Side-chain swaps in a nanobody against an ArsR-type domain

The target is an HTH arsR-type domain-containing protein from Halobacteriales: MSKSGYTRWNCSDPLTHETRASIYEFVERSPGAYLSEICSAVDVTLTTTRYHLDVLEDESRVTRVNVRGKRRYYPGYDDEVHLIAALDDEGTASVLATLAELDEASGGQLADELDRDASTISHHLARLERVGLVERERDGRRVVNRVDPDTRERIEDVSSS

The starting nanobody, numbered sequentially along its chain: EVQLVESGGGLVQPGGSLRLSCAASDYTLSKSRNGWYRQAPGKGREFVAAIFLLNFALYADSVKGRFTISRDNSKNTVYLQMNSLRAEDTAVYYCAAIGQQRPPKFYWGQGTQVTVSS

Modelled complex:
């Protein structure tokens, strides 16, 4: 703990330093962890866990992201966190993969291709559009979806396999 | 039983290169995120690199530009290409496969030693 890094905690307490390090290591090992998972893993109170996560977030060591209405914690790489969160969820990852292969598709085409409910696909597409990973365009009477060009570049190179 | 087997570690001079491999059995790596972590003597285990679905990759700041994670789905193997190695890269390197269940299930390899010394 540096002298400028002191918090309201007594920084001479080795257990406090070990606790924050353990929380950080768990988040690094398990990107996208929920608060309850972190609590259980490091065996400390909810209040203590939240405090240390706030410190880590202030230091840009972790980032908090809302996914399906729940807060998830990722190692601090803000620019890529929405892509990471989408790739950590099988539903949204499948939509991105299918769109990358088809170049563009309607929600109905995606539902058919993935053998999933149309409403589920619609919710995934809305989330992906909101964070800039998918673009929607009206083509006459229907809406077509495609992966954002910058996002496509970042995933397309690895899909050559 | 899920097993991860690392190989490719060794002794190398600063500036040298090594390629680590992690072969999985009873687990399909392409359906999960995979990662490399390392633990230097007297330190905690730290994140090195991860590869996600669609083979998107992330790196710790300390290794960006020098290390490359990749995955060969036909061999069910994840790799870490380490270039421009430095003394501070000396550590035991661990492969991990991380399932998408909640809570996530981690599968760890046994580790492979990398030593960078002149």
């Amino acid at each position: 703990m540096s002298k400028s890094g002191y918090t309201r905690w007594n920084c001479s307490d080795p257990l406090t330093h070990e606790t924050r390090a353990s929380i950080y290591e768990f988040v690094e090992r398990s990107p996208g962890a929920y608060l309850s998972e972190i609590c259980s893993a490091v065996d400390v109170t909810l209040t203590t866990t939240r405090y240390h996560l706030d410190v880590l977030e202030d230091e840009s060591r972790v980032t908090r992201v809302n996914v399906r209405g729940k807060r998830r914690y990722y190692p601090g790489y803000d620019d890529e966190v929405h892509l990471i969160a989408a790739l950590d969820d099988e539903g949204t990852a499948s939509v991105l993969a299918t769109l990358a292969e088809l170049d563009e598709a309607s929600g109905g085409q995606l539902a058919d291709e993935l053998d999933r409910d149309a409403s589920t696909i619609s919710h995934h597409l809305a989330r992906l559009e909101r964070v800039g990973l998918v673009e929607r365009e009206r083509d006459g009477r229907r809406v077509v979806n495609r992966v954002d060009p910058d996002t496509r570049e970042r995933i397309e190179d690895v899909s050559s396999s | 039983e899920v097993q991860l087997v690392e190989s490719g570690g060794g002794l190398v001079q600063p500036g040298g290169s090594l390629r680590l491999s992690c072969a999985a059995s009873d687990y399909t790596l392409s359906k999960s995120r995979n990662g490399w972590y390392r633990q230097a003597p007297g330190k905690g285990r730290e994140f090195v690199a991860a590869i996600f679905l669609l083979n998107f990759a992330l790196y710790a700041d300390s290794v960006k530009g020098r290390f490359t994670i990749s995955r060969d789905n036909s061999k069910n193997t994840v790799y870490l290409q380490m270039n421009s190695l430095r003394a501070e890269d000396t550590a035991v390197y661990y492969c991990a496969a991380i399932g998408q269940q909640r809570p996530p299930k981690f599968y760890w390899g046994q580790g492979t030693q990398v030593t960078v010394s002149s």

All structures and outcomes here are computed, and none has been confirmed by experiment.

What happens if the binder's CDR3 takes two acidic residues, R102D/F106E? The mutant is predicted to strengthen binding and becomes the reference, the design that later swaps build on. The start could not be placed reliably on the target. Now D102 forms a salt bridge with target K70 and a hydrogen bond to target Y34, while E106 only brushes target S30. Charge pairing is a plausible explanation, though neither swap is tested alone.

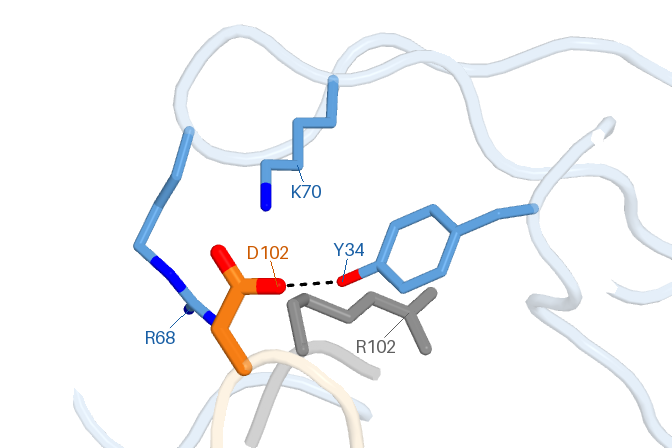
R102D near target Y34, R68 and K70, with the old binder overlaid on the new pose, the old side chain gray, the new one orange and target residues blue. In every panel, a dashed line is a polar contact in that particular model; some don't hold up in repeat predictions, and the text doesn't count them.

What about N55W in CDR2 together with D102L? The calculation disfavors the pair, and the model loses any dependable placement. N55 had only grazed target V158, but D102 supplied a salt bridge and hydrogen bond that leucine cannot make. That loss or the bulky tryptophan could be responsible.

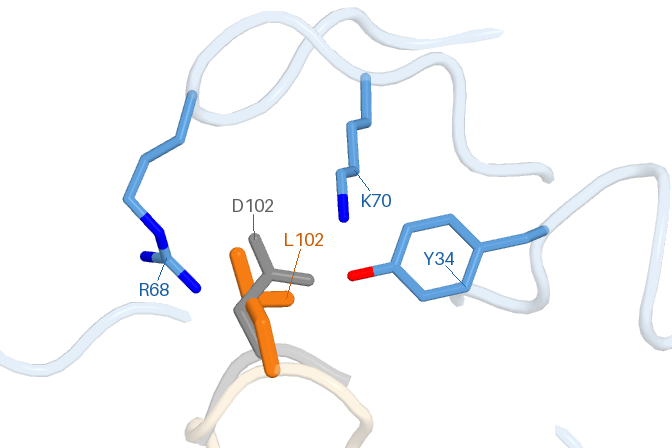
D102L overlaid on the earlier pose, near target Y34, R68 and K70.

How do the neighboring CDR2 swaps F52L/L53Y fare? They are predicted to strengthen binding greatly and give the new reference. L52 lies against target I84, L87 and D88, as phenylalanine did. Where L53 met only target A93, Y53 also covers L87, D89 and E90, and its backbone hydrogen-bonds to that of L87. CDR3 gains too: Q100 and D102 bond to target Y34 and S36, respectively, and P104 meets target E37. Together the swaps seem to seat both loops better.

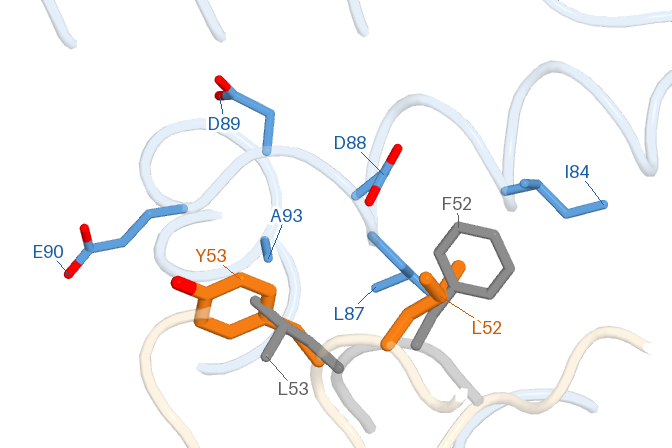
F52L/L53Y beside target I84, L87, D88, D89, E90 and A93.

What do smaller side chains do in F56A/D102S? This mutant is strongly disfavored. In CDR2, F56 spanned the target's helical residues E80, L83, I84, L87 and V158, while alanine reaches only L87 and V158. S102 still touches target K70, but without the salt bridge or the bond to S36. Binder L54, L58 and Q100 also lose contacts, so the cost may be spread over both loops.

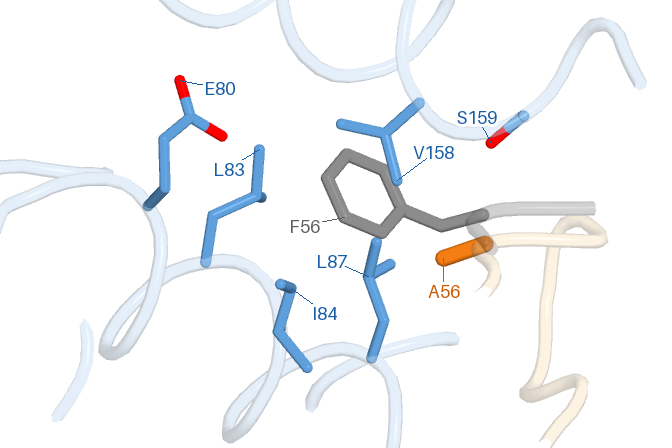
F56A with target E80, L83, I84, L87, V158 and S159.

And threonines in CDR3, D102T/P104T? Binding is predicted to weaken. T102 finds no lasting partner, and T104 merely skims target Y34, where proline rested against both Y34 and E37. The mutant gives up a charge and a rigid ring together, and either could matter.

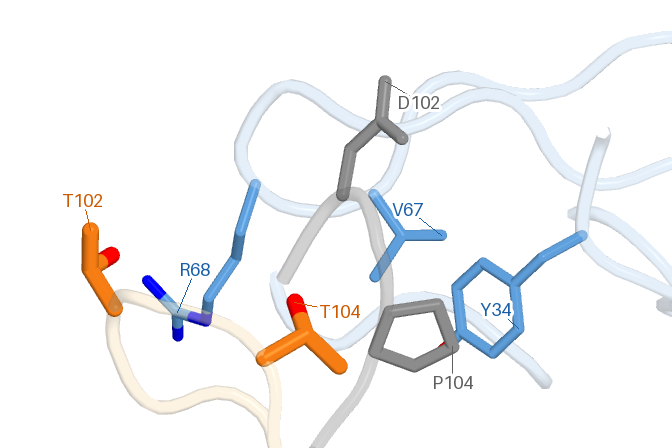
D102T/P104T near target Y34, V67 and R68, with the old binder overlaid on the new pose.

What does D102S do by itself? The calculation disfavors it. Serine hardly reaches target K70, the bond to target S36 goes, and binder Q100 loses its bond to target Y34. Since serine can itself hydrogen-bond, the likely lesson is that this site needs aspartate's charge and reach. The penalty is smaller than for F56A/D102S, suggesting that F56A carried its own cost.

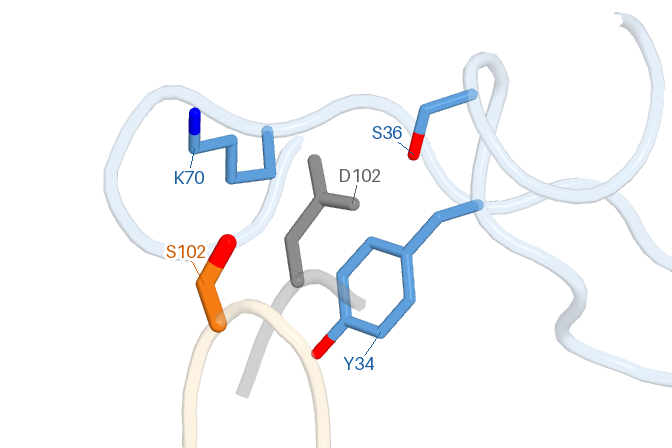
D102S beside target Y34, S36 and K70.

Does L54M in CDR2 make a difference? Predicted binding is essentially unchanged, and L54 stays. Methionine keeps leucine's contacts with target L87, A97 and I155 and adds L96. This nonpolar patch seems to accept either side chain, and an extra contact need not bring a gain.

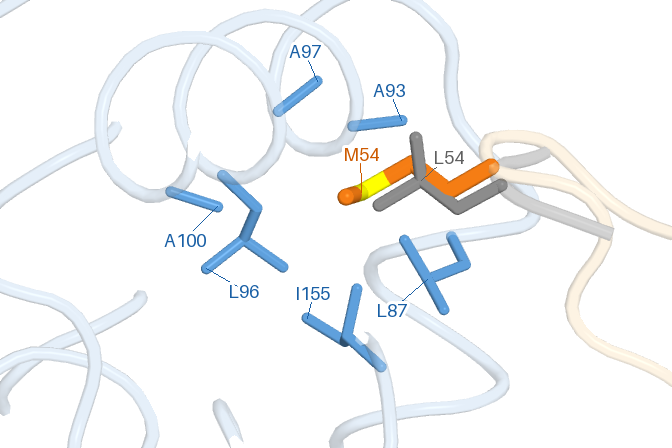
L54M among target L87, A93, L96, A97, A100 and I155.

What follows from L52Q/L58Y, both in CDR2? The pair is predicted to weaken binding sharply. Q52 keeps leucine's neighbors and adds a hydrogen bond to the backbone of target I84, while Y58 touches target P31 as well as I84. However, binder Y53 loses its backbone bond to target L87. A polar amide may sit poorly against these greasy side chains, but this mutant cannot separate the swaps.

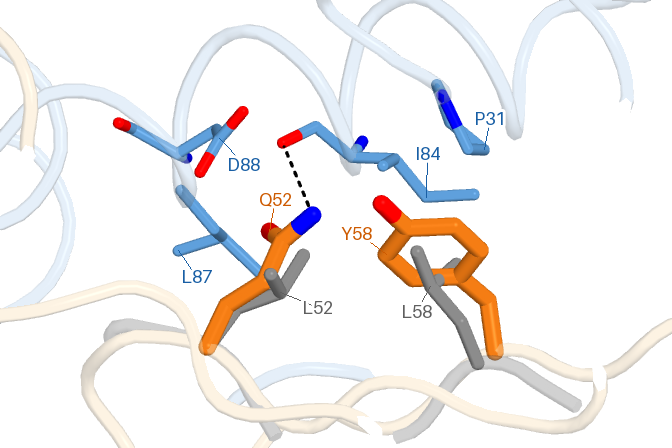
L52Q/L58Y with target P31, I84, L87 and D88.

How about hydrophobic residues in CDR3, P104I/E106L? The calculation disfavors them heavily. Locally, little looks amiss: I104 keeps proline's partners and adds a backbone bond to target E37, while L106, though without a steady partner, removes a negative charge near that glutamate. Elsewhere binder Y37 gains a bond to target R29, but Q100 and D102 lose theirs to target E90 and S36. Perhaps proline was holding the loop in shape.

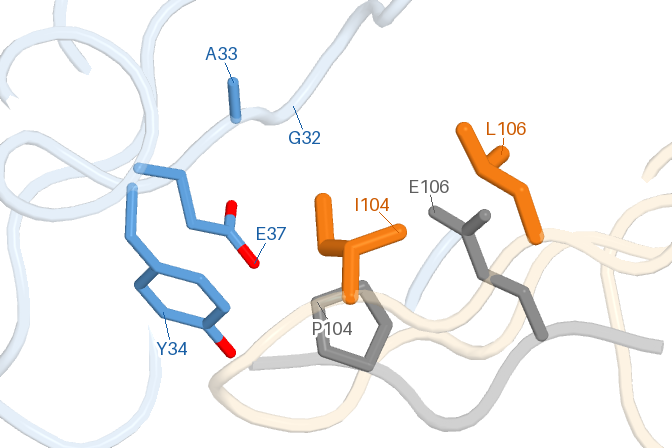
P104I/E106L near target G32, A33, Y34 and E37.

What is the effect of Q100I in CDR3? It is predicted to weaken binding. Q100 bridged separate parts of the target, bonding through its backbone to Y34 and also to the backbones of D88 and E90. Isoleucine only brushes target R68 and E90. Its side chain cannot hydrogen-bond, which probably explains much of the loss.

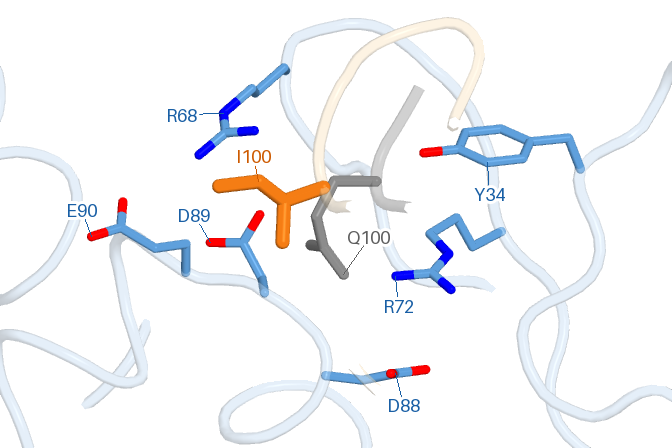
Q100I amid target Y34, R68, R72, D88, D89 and E90.

Where does F56T leave the design? It is strongly disfavored by the calculation. Threonine retains target L87 and V158 but gives up E80, L83 and I84. In this reference, a small polar residue appears to be a poor substitute for the ring against a mostly nonpolar surface.

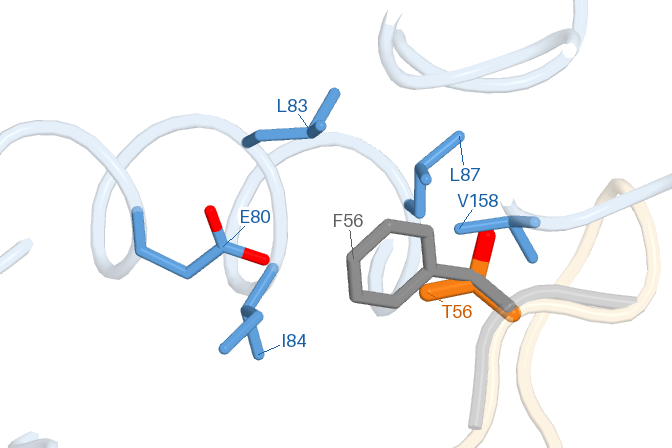
F56T with target E80, L83, I84, L87 and V158.

What about Y53S/F56L? Predicted binding weakens greatly, and the model can no longer settle on an arrangement for the complex. Both of these CDR2 rings lay against target L87 and its surroundings. Removing them together may leave too little surface to anchor the loop, though their shares of the loss are unknown.

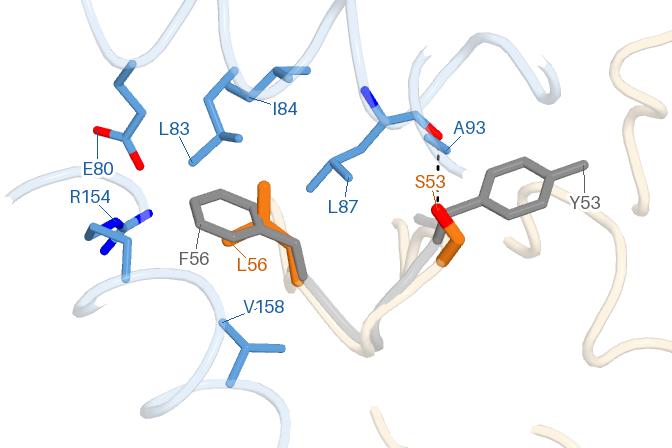
Y53S/F56L with target E80, L83, I84, L87, A93, R154 and V158.

How do histidines fare in Q100H/P104H? The calculation disfavors them by a wide margin. H100 makes only glancing contact with target Y34, E37 and R72, without glutamine's hydrogen bonds, and H104 has no steady partner. Binder D102 also loses target Y34 and S36. Histidine can hydrogen-bond, but its ring apparently lacks the geometry this loop needs.

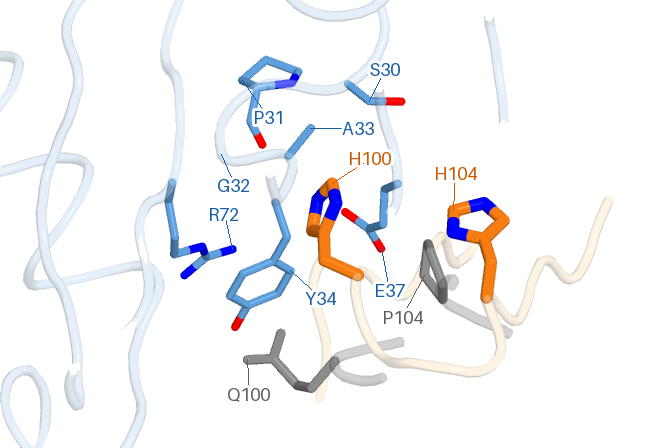
Q100H/P104H near target P31, Y34, E37 and R72, with the old binder overlaid on the new pose.

And Y53R/Q100S, with a swap in each loop? This mutant is predicted to weaken binding severely. R53 bonds to the backbones of target L87 and D88, but loses tyrosine's backbone-to-backbone bond and its contact with D89. S100 seems too short for glutamine's bonds, and binder L52 loses target D88. Placing a positive charge by an acidic stretch is not enough here.

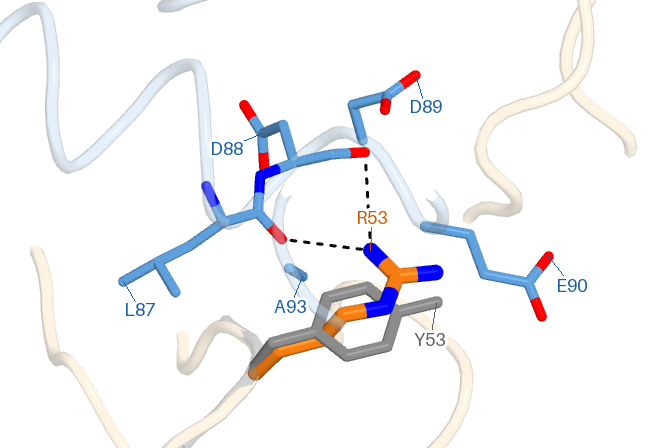
Y53R beside target L87, D88, D89, E90 and A93.

What comes of the aliphatic pair Y53L/L54I? It is heavily disfavored. L53 keeps only target E90 and loses the backbone bond to L87, while I54 loses target A97. In CDR3, the bonds from Q100 and D102 to target Y34 and S36 disappear. These had arrived with F52L/L53Y, hinting that Y53 helps position the whole binder, although I54 may contribute to the loss.

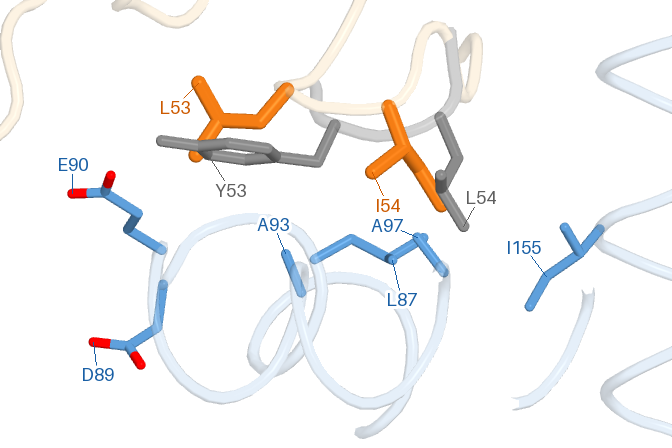
Y53L/L54I with target L87, D89, E90, A93, A97 and I155.

What do phenylalanines do in L52F/P103F? They are predicted to weaken binding considerably. F52 loses target L87, and F103 makes no lasting contact where proline lightly touched target S36. Binder Y37 picks up target R29, but Y53 and Q100 lose their backbone bonds to target L87 and Y34. Crowding at 52 or a reshaped CDR3 could explain the result.

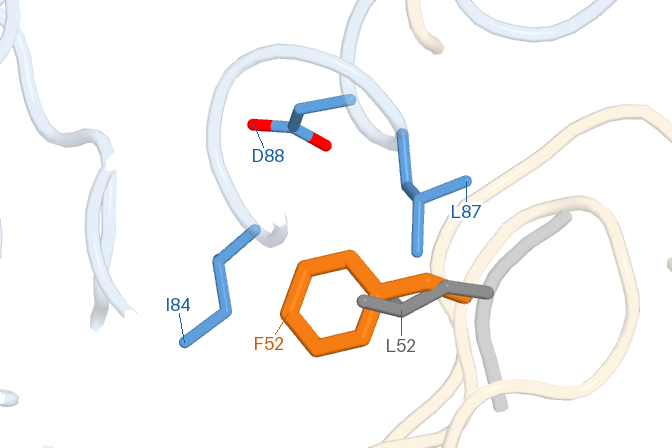
L52F beside target I84, L87 and D88.

What happens with L58Y alone? The calculation favors it, and this mutant becomes the reference. Tyrosine keeps leucine's contact with target I84 and extends to P31 in a target loop, so its ring plausibly joins the two patches. This also points to L52Q as the costly part of L52Q/L58Y: a helpful swap can be hidden by its companion.

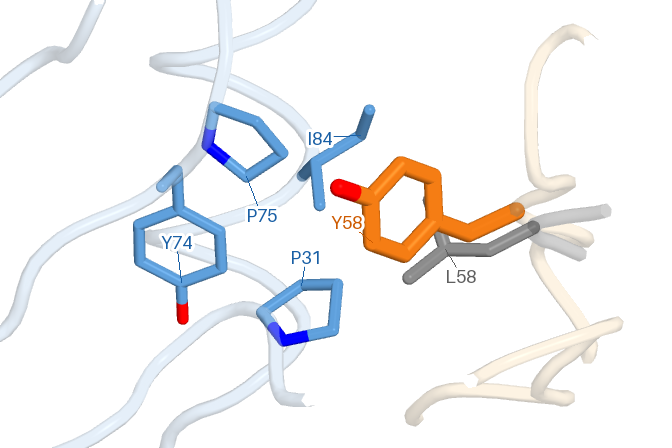
L58Y with target P31, Y74, P75 and I84.

How does F56V fare on this reference? Predicted binding stays about the same, and F56 is retained. Here the ring touches only target L83, L87 and V158, and valine keeps L87 and V158. Threonine made the same contacts at a large cost, so contacts alone do not explain the difference. Valine's nonpolar character may help, or Y58 may make the ring less necessary.

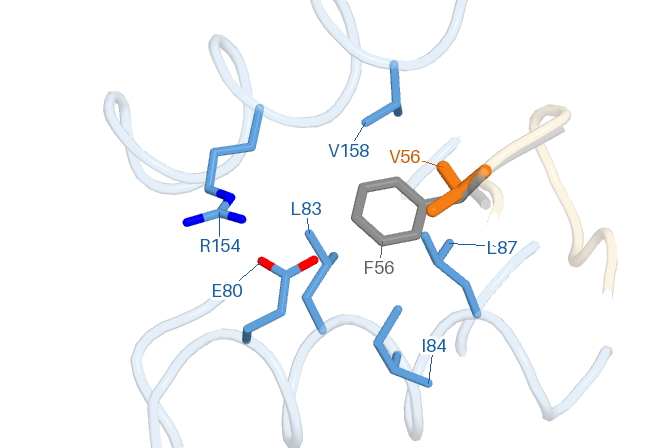
F56V with target E80, L83, I84, L87, R154 and V158.

The best design overall carries F52L/L53Y/L58Y/R102D/F106E, has a confidently modelled interface, and is predicted to bind far more strongly than the start: EVQLVESGGGLVQPGGSLRLSCAASDYTLSKSRNGWYRQAPGKGREFVAAILYLNFAYYADSVKGRFTISRDNSKNTVYLQMNSLRAEDTAVYYCAAIGQQDPPKEYWGQGTQVTVSS

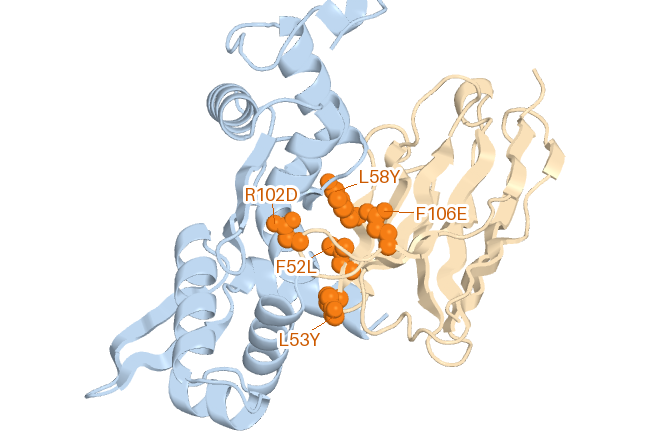
The whole final complex, with the target pale blue, the binder pale orange and side chains that differ from the start as orange spheres.

So what does this target want from a binder? The predictions favor a largely nonpolar CDR2 over the helical surface around target I84, L87 and V158. That means leucine at 52, tyrosine at 53 with its backbone bonded to target L87, leucine or methionine at 54, phenylalanine at 56 (or valine, with Y58 present), and tyrosine at 58 reaching target P31.

In CDR3 they favor precise polar contacts: glutamine at 100 to bond with the backbone of target D88 and E90, and aspartate at 102 to pair with target K70 and S36. Proline at 104 is worth keeping against target Y34 and E37, though it was only changed alongside other residues. E106 sits near the like-charged target E37 and has no demonstrated benefit of its own. Unchanged binder residues complete the modelled interface, with R33 forming a salt bridge to target D88, and framework E46 and F47 meeting target R29.

The predictions argue against glutamine at 52, alanine or threonine at 56, and neutral replacements for D102. They also disfavor the mutants that give up Y53 or Q100, and those that gain a local hydrogen bond while losing the bonds that appear to seat the two loops.